# Fitting a nanobody to an aromatic patch on an AMMECR1 domain

How does a binder cover greasy rings and satisfy polar backbone at the same time? That is the problem posed by this site on an AMMECR1 domain-containing protein from an Atribacteria bacterium. The target's F45, F61 and F104 present an aromatic surface. Beside it, the strand through C57, I58 and G59 offers backbone hydrogen bonds, and a nearby loop brings D83, P84 and R85.

The structures and outcomes here all come from computation, and none has been measured in an assay.

Target sequence: MKAKEESAYVRLARETVENYIKHGKIITPPLGLPEEMTNQKAGAFVSIKKFGNLRGCIGTFMPTQENIAQEIIKNAISAAVDDPRFSPVTVSELGDLIIFSSLF

Starting nanobody: QVQLQESGGGLVQAGGSLRLSCAASGRTSSNYLMGWFRQAPGKEREFVAAIDLSDGTIKYVDSVKGRFTISRDNSKNTVYLEMNSLKPEDTAVYYCGARETTRRGGIYYLIDDYWGQGTQVTVSS

This is the structural model for those sequences.
């Protein structure tokens, strides 16, 4: 998809995973997000890869949260720790992860 | 493995119509979310329309509602995008995408995703 720039969606997903794995904290949407992320609903996918291999990926097609930011936050945590195909992401893995996010 | 082949792009005058096709080949099932994204020069790729092949649920971006229709051929692994009342702002490369998933309720676990090479749609004024 978008190869060179980290989108606001990807930045939020990465921040969410890092805070959850490092500190056990579920962040709230940070200030300064594009307005659409806090005032519109959408389904979202968050994909985590490690060394080119799938490490976790959770998505929704129809929105389940109050806005896009909350949808991404929820799905990022799920991709990191609640994908039943994989063990939860550990702190030591964080530097090896490539995180993608997109609306659908 | 799934390969996607788009067709149907071209040059059309404003107000005109085009029909895009996306044929999927290889290992296929009803466990795909399939749809269309587009990218205009200098802009981010944006979602246009998609269908969940398992239950027929359809979704469009607001800017194309009432003008574009996504559909599928029940006998083939092919989805279509019927584009009517085309505007210059619809000019973009249109990409077909397919996300192979497993699903529990409203939650999708991605197995893999697949993308076509894109087809150019140019709408002249």
């Amino acid at each position: 998809m978008k190869a060179k720039e980290e989108s606001a969606y990807v930045r939020l997903a990465r921040e969410t995973v890092e805070n959850y794995i490092k500190h056990g904290k579920i962040i709230t949407p940070p200030l300064g997000l594009p307005e659409e992320m806090t005032n519109q609903k959408a389904g979202a996918f968050v994909s985590i890869k490690k060394f080119g291999n799938l490490r976790g990926c959770i998505g929704t097609f129809m929105p389940t949260q109050e806005n896009i930011a909350q949808e991404i936050i929820k799905n990022a945590i799920s991709a990191a720790v609640d994908d039943p195909r994989f063990s939860p992401v550990t702190v030591s893995e964080l530097g090896d992860l490539i995180i993608f996010s997109s609306l659908f | 493995q799934v390969q996607l082949q788009e067709s149907g792009g071209g040059l059309v005058q404003a107000g005109g119509s085009l029909r895009l096709s996306c044929a999927a080949s290889g290992r296929t099932s009803s466990n795909y979310l399939m749809g269309w994204f587009r990218q205009a020069p200098g802009k981010e790729r944006e979602f246009v329309a998609a269908i969940d092949l398992s239950d027929g649920t359809i979704k469009y971006v607001d800017s194309v509602k009432g003008r574009f229709t996504i559909s599928r051929d029940n006998s083939k692994n092919t989805v279509y995008l019927e584009m009517n009342s085309l505007k210059p702002e619809d000019t973009a490369v249109y990409y077909c995408g397919a996300r192979e998933t497993t699903r529990r309720g409203g939650i999708y676990y991605l197995i893999d995703d697949y993308w076509g090479q894109g087809t150019q749609v140019t709408v002249s004024s």

Residues are numbered sequentially along each chain, without an antibody numbering scheme. Each mutant is compared with the parent, the best design up to that point.

## Around the aromatic patch

The binder's Y108, in CDR3, lies against the target's F45, G59, T60 and F61, and its backbone hydrogen-bonds to that of G59. What does Y108->T do to binding?

Prediction: it impairs binding. The mutant has no reliable docked structure. Threonine is too short to cover what the ring covers, and this parent probably depends on that packing.

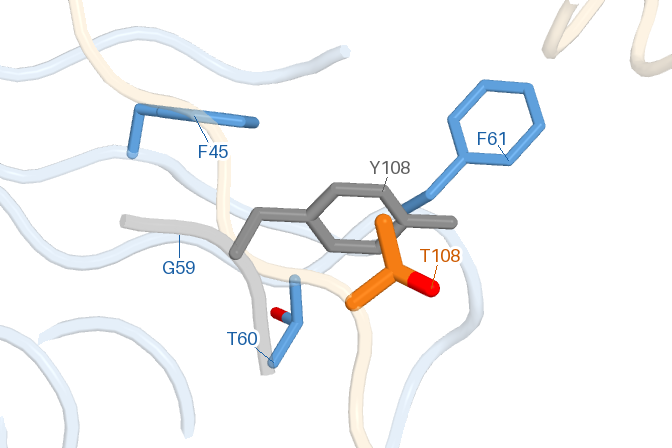
Y108->T laid onto the parent's pose near F45, G59, T60 and F61, with the old side chain gray, the new one orange and target residues blue. Only one of the repeated predictions is pictured each time, with dashes for its possible hydrogen bonds; some don't hold up in repeat predictions, and the text doesn't count them.

In CDR2, the binder's A50 rests against the target's F61 and F104. Briefly, how does A50->Q affect binding?

Prediction: it impairs it severely. No convincing pose emerges. A long, polar side chain is presumably hard to accommodate where a methyl group meets aromatic rings.

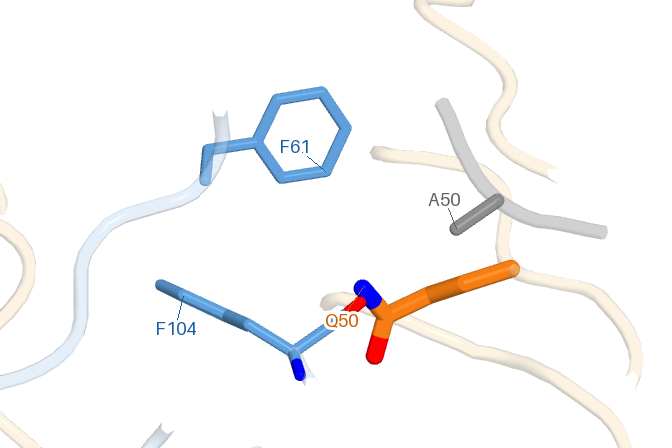
A50->Q beside the target's F61 and F104.

Back at the binder's Y108, which spans the target's F45 and G59 to F61, does Y108->G retain, exceed or fall short of the parent's binding?

Prediction: it falls far short. The docking is again uncertain. Glycine removes the whole side chain and probably also loosens the loop that pairs with the target's strand.

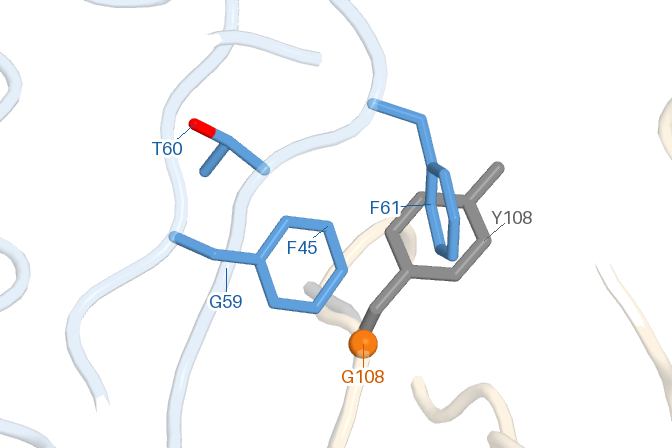
Y108->G with the target's F45, G59, T60 and F61.

The binder's L33, in CDR1, nestles among the target's F45, F61 and F104. Is L33->F enhancing, neutral or detrimental for affinity?

Prediction: strongly detrimental. The complex cannot be modelled with confidence. Adding a ring to an aromatic cluster sounds attractive, but phenylalanine may be too large and rigid for the space leucine fills.

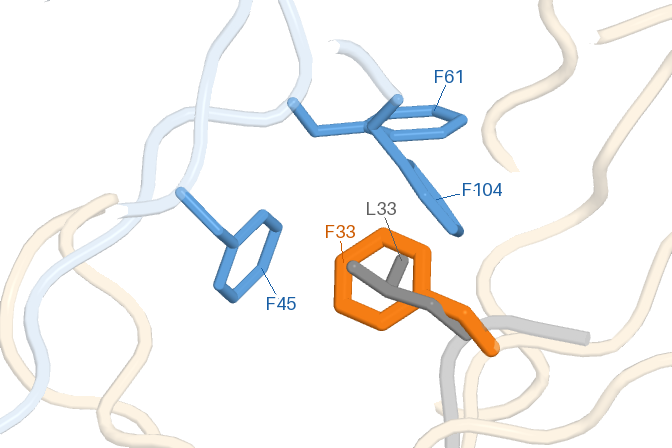
L33->F among the target's F45, F61 and F104.

The binder's K59, in CDR2, hydrogen-bonds to the target's backbone at F61 and F104 and leans on F61 and M62. What happens to binding with K59->Y?

Prediction: it weakens greatly. No trustworthy pose is found. Lysine's flexible chain and amino group can reach several backbone oxygens, an arrangement a stiff tyrosine is unlikely to copy.

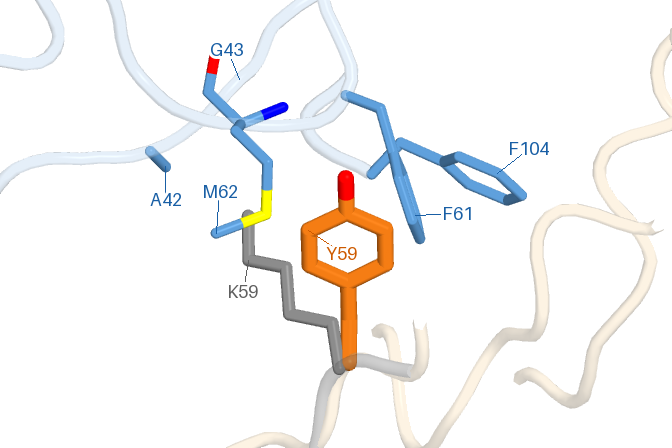
K59->Y laid onto the parent's pose, near the target's A42, G43, F61, M62 and F104.

## CDR3 and its neighbours across the site

The binder's I111, in CDR3, only grazes the target's L54 and R85. What is the effect of I111->R on binding?

Prediction: it improves it, and this mutant becomes the parent. R111 is just as peripheral, so its own contacts do not explain the gain. Elsewhere, the binder's K59 trades its hydrogen bond to the F104 backbone for bonds to the target's G43 and L103 backbone. The binder's R99 switches its hydrogen bond from the target's S102 to the F104 backbone, and the binder's T101 leaves F45. The benefit may be indirect.

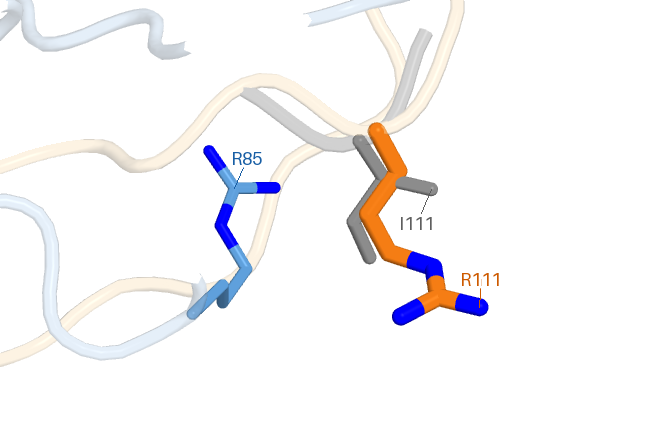
I111->R near the target's R85.

The binder's A50 still sits against the target's F61 and F104. Does A50->V match, beat or trail the parent's binding?

Prediction: it trails the parent. V50 touches the same rings, but the binder's T57 loses the target's M62, and K59 loses its bonds to G43 and L103. Even a modest, nonpolar enlargement seems to nudge CDR2 out of place, suggesting that size was part of glutamine's problem too.

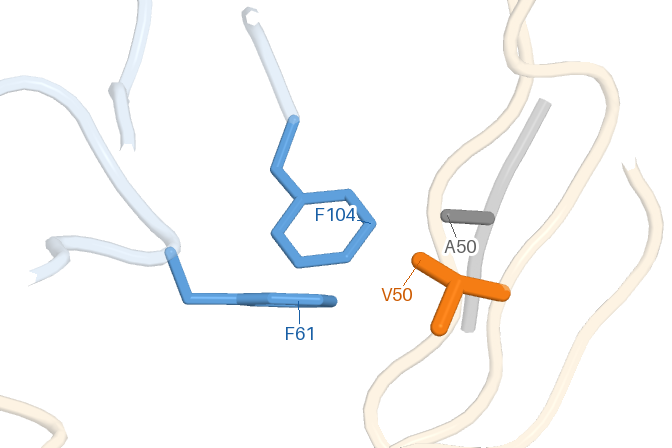
A50->V against the target's F61 and F104.

How would you classify Y108->L, which replaces the binder's ring over the target's F45, G59, T60 and F61: enhancing, neutral or detrimental?

Prediction: detrimental. The pose shifts, and L108 keeps only F61, losing the backbone bond to G59. The binder's L33 comes off F45 and A50 comes off F104. K59 swaps its G43 bond for contact with F104, while R111 approaches the target's like-charged R85. Hydrophobicity alone is apparently not enough to hold the original arrangement.

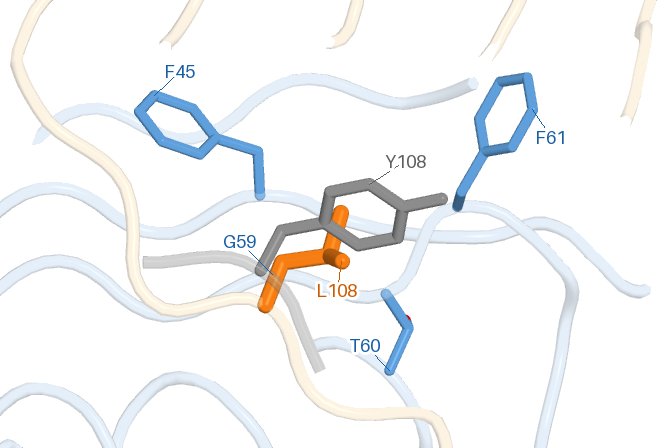
Y108->L with the target's F45, G59, T60 and F61.

Next along CDR3, the binder's Y109 presses on the target's I58 and P84. What does Y109->F do to binding?

Prediction: it leaves binding about the same, so the parent keeps its tyrosine. F109 makes the same contacts, which suggests that the ring does the work and the hydroxyl adds little.

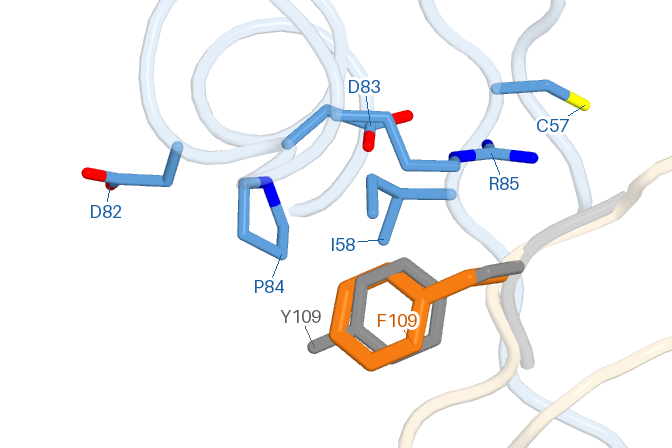
Y109->F near the target's I58, P84 and neighbouring residues.

The binder's R99, in CDR3, lies against the target's F45 and F104 and hydrogen-bonds to the F104 backbone. In short, how does R99->W affect binding?

Prediction: it improves it greatly, and the change is carried forward. W99 stays against F104 but gives up the hydrogen bond and the F45 contact. The binder's T101 and L110 now reach F45, and K59 bonds to F104 again in place of G43 and L103. A broad indole probably suits this nonpolar patch better than a charged group that is costly to strip of water.

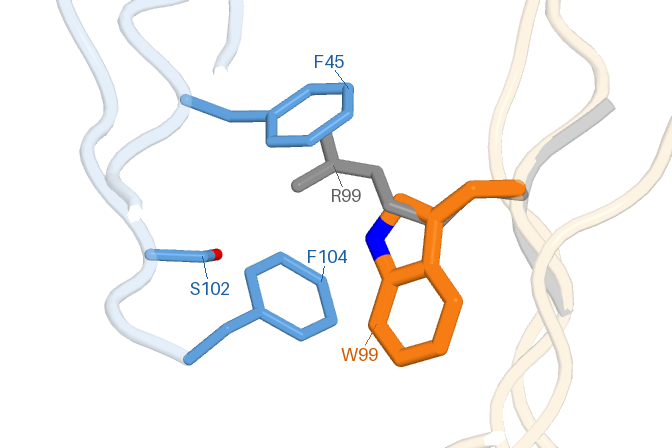
R99->W with the target's F45, S102 and F104.

In CDR2, the binder's T57 touches the target's F61 and M62. Does T57->W retain, exceed or fall short of the new parent's binding?

Prediction: it falls short. W57 touches the same residues, so the contacts offer no clear explanation. The extra bulk finds no new partner.

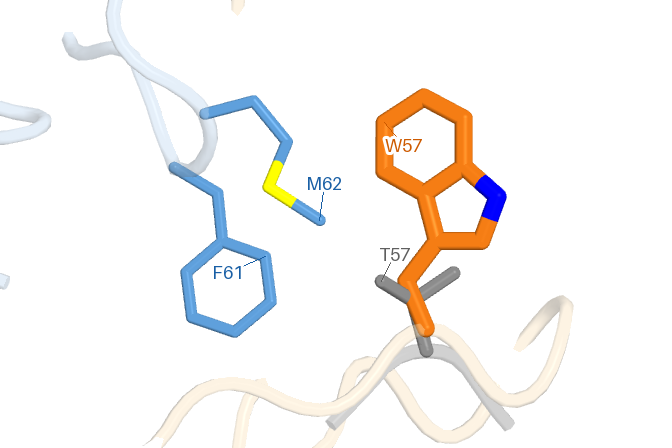
T57->W beside the target's F61 and M62.

The binder's Y108 still covers the target's F45 and G59 to F61, now in a parent carrying R111 and W99. Is Y108->T enhancing, neutral or detrimental here?

Prediction: roughly neutral, and the change is not kept. The binder moves, and T108 pairs its backbone with F61 instead of G59. The binder's F37, W99 and I107 gain the target's S102, F45 and T64, respectively. Meanwhile L33 and T101 lose F45, and A50 loses F104. Tyrosine seems to hold the original pose, but this parent can apparently compensate by settling into another. The same change can fare differently in different backgrounds.

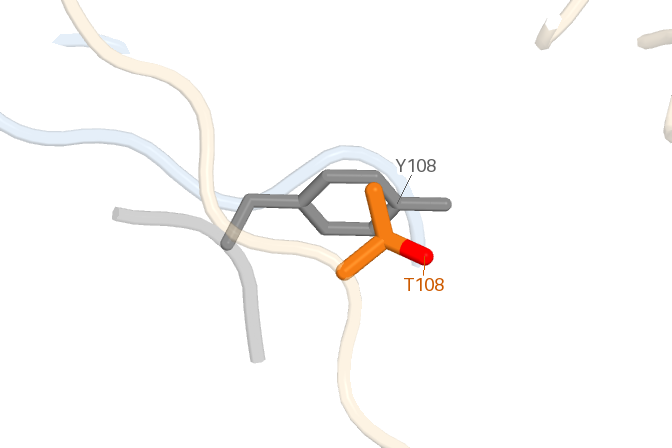
Y108->T, with the old binder laid onto the new pose and no target residue close enough to be drawn.

What does Y109->R do to binding, with arginine replacing the binder's ring against the target's I58 and P84?

Prediction: it impairs binding severely. R109 keeps P84 but loses I58, and forms no salt bridge with the target's nearby D83. Together with the phenylalanine result, this points to a need for a flat, nonpolar face.

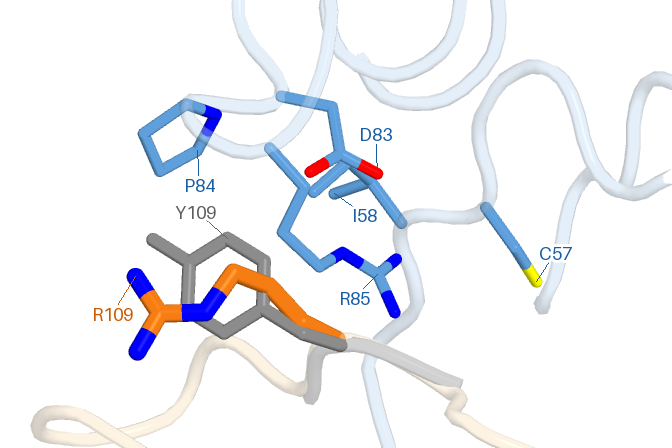
Y109->R near the target's C57, I58, D83, P84 and R85.

The binder's D113, late in CDR3, has no steady contact with the target. How does D113->E affect binding?

Prediction: no appreciable effect, so the parent stands. E113 just brushes the target's S102. The charge is unchanged, and the extra reach probably adds too little to matter.

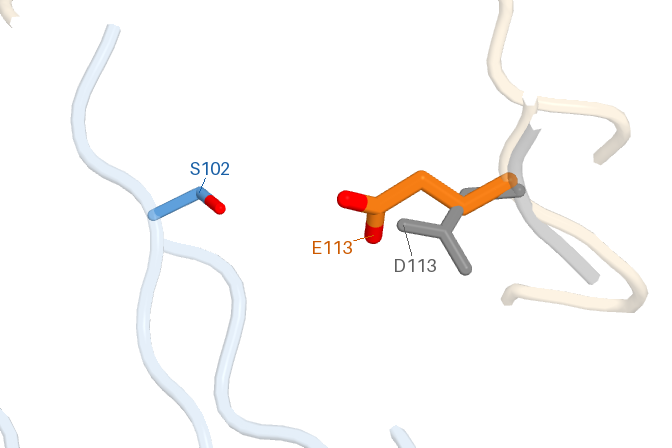
D113->E near the target's S102.

## The aromatic patch and the strand beside it

The binder's L33 remains among the target's F45, F61 and F104. With R111 and W99 in place, does L33->F match, beat or trail the parent's binding?

Prediction: it trails far behind. F33 reaches only F61. The binder's A50 loses F104, D52 loses F61 and T101 loses F45. The larger ring seems to prop the surfaces apart, consistent with its poor showing in the starting design.

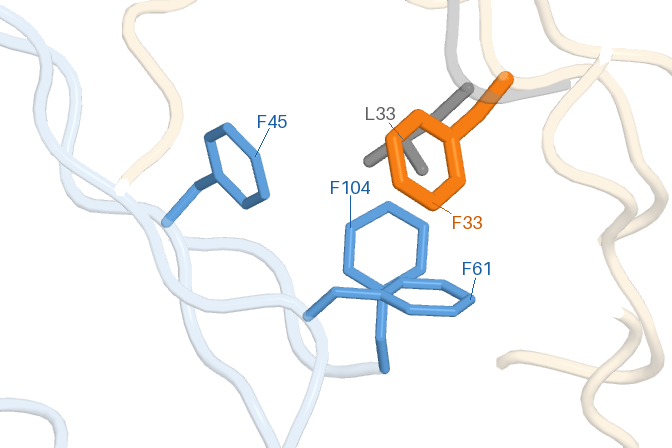
L33->F with the target's F45, F61 and F104.

The binder's G106, in CDR3, skims the target's G59, T60 and F61. Is G106->N enhancing, neutral or detrimental for affinity?

Prediction: essentially neutral, and glycine stays. N106 makes only glancing contact with the target's G59, T60 and T64. Asparagine tolerates many of the backbone angles that glycine adopts, which may let the loop keep its shape.

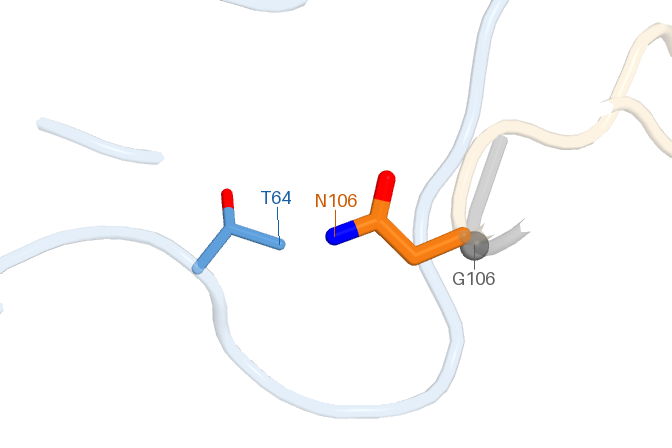
G106->N near the target's T64.

At that same lightly touching glycine of the binder, what does G106->V do to binding?

Prediction: it weakens it greatly. V106 settles against the target's T64, but the binder's L33 and T101 lose F45, and A50 loses F104. Valine branches close to the backbone and restricts it more than asparagine does, so it may distort the loop at the expense of central packing.

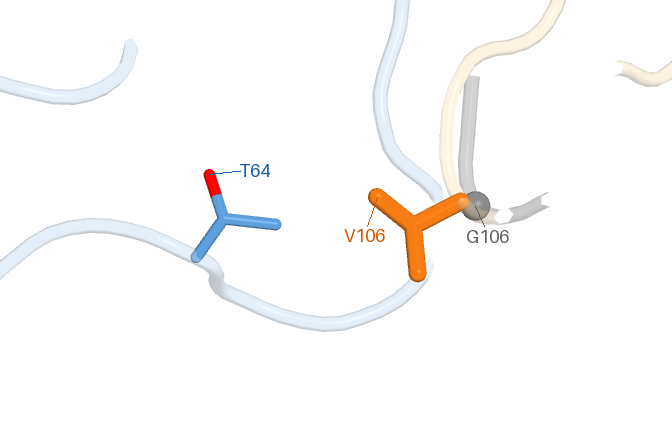
G106->V near the target's T64.

The binder's L110, in CDR3, contacts the target's F45 and C57, and its backbone hydrogen-bonds to R85 and to the C57 backbone. Briefly, how does L110->I affect binding?

Prediction: it improves it, giving a new parent. I110 preserves those interactions and adds the target's I58. The binder's W99 also gains F45, while T101 lets go of it. Branching near the backbone favors an extended chain, which plausibly suits a residue paired with a strand.

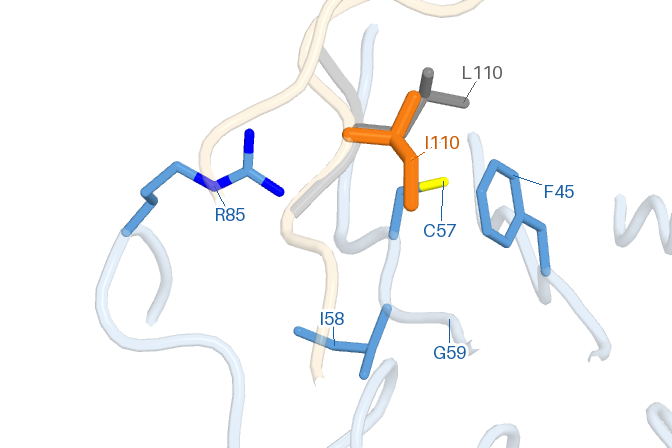
L110->I with the target's F45, C57, I58, G59 and R85.

The binder's I107, in CDR3, lies only loosely near the target's I58, G59 and T60. Does I107->R retain, exceed or fall short of the parent's binding?

Prediction: it roughly retains it, and the change is not adopted. R107 rests on I58, hydrogen-bonds to the target's S78 and D82 backbone, and forms a salt bridge with D82. These contacts would suggest a gain, but polar bonds at a rim may only repay the cost of displacing water and immobilizing a long side chain.

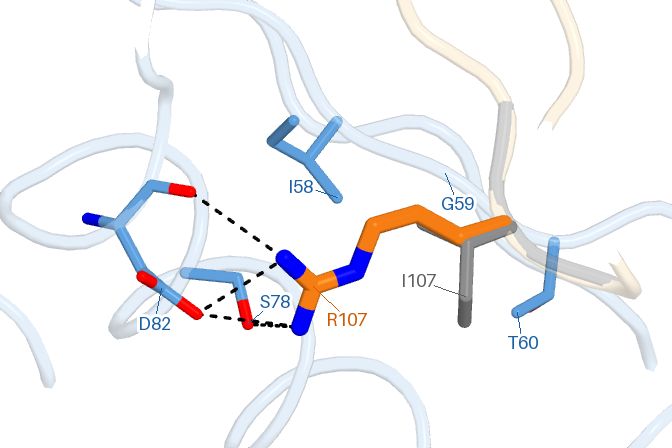
I107->R with the target's I58, G59, T60, S78 and D82.

## The interface as a whole

The best design carries I111->R + R99->W + L110->I. Its modelled interface is confident, and its predicted binding is far better than that of the starting nanobody.

Final nanobody: QVQLQESGGGLVQAGGSLRLSCAASGRTSSNYLMGWFRQAPGKEREFVAAIDLSDGTIKYVDSVKGRFTISRDNSKNTVYLEMNSLKPEDTAVYYCGAWETTRRGGIYYIRDDYWGQGTQVTVSS

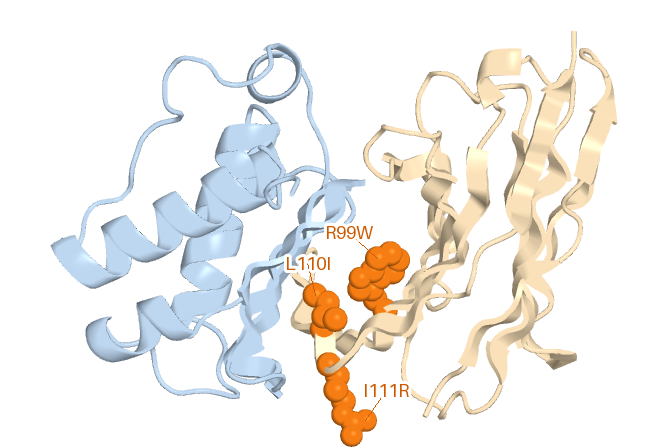
The final complex, with the target pale blue, the binder pale orange and the side chains that differ from the start as orange spheres.

Against the target's F45, F61 and F104, the predictions favor closely fitted nonpolar side chains: leucine at binder position 33, alanine at 50 and tryptophan at 99, with framework F37 and F47 also meeting F104. In CDR2, they favor lysine at 59 to reach the target's backbone.

Along the target's C57 to G59 strand, they favor backbone pairing from binder positions 108 and 110. Tyrosine at 108 supports this pose, although threonine is tolerated in one background with a shifted pose. Position 109 does best with an aromatic ring against I58 and P84, and 110 with isoleucine. Arginine is preferred to isoleucine at 111, for unclear reasons.

The predictions argue against extra bulk at binder positions 33, 50 and 57, tyrosine at 59, valine at 106 and arginine at 109. New polar contacts at the rim bring no evident gain, so the computed priority is a snug fit over the aromatic patch with the backbone pairing intact.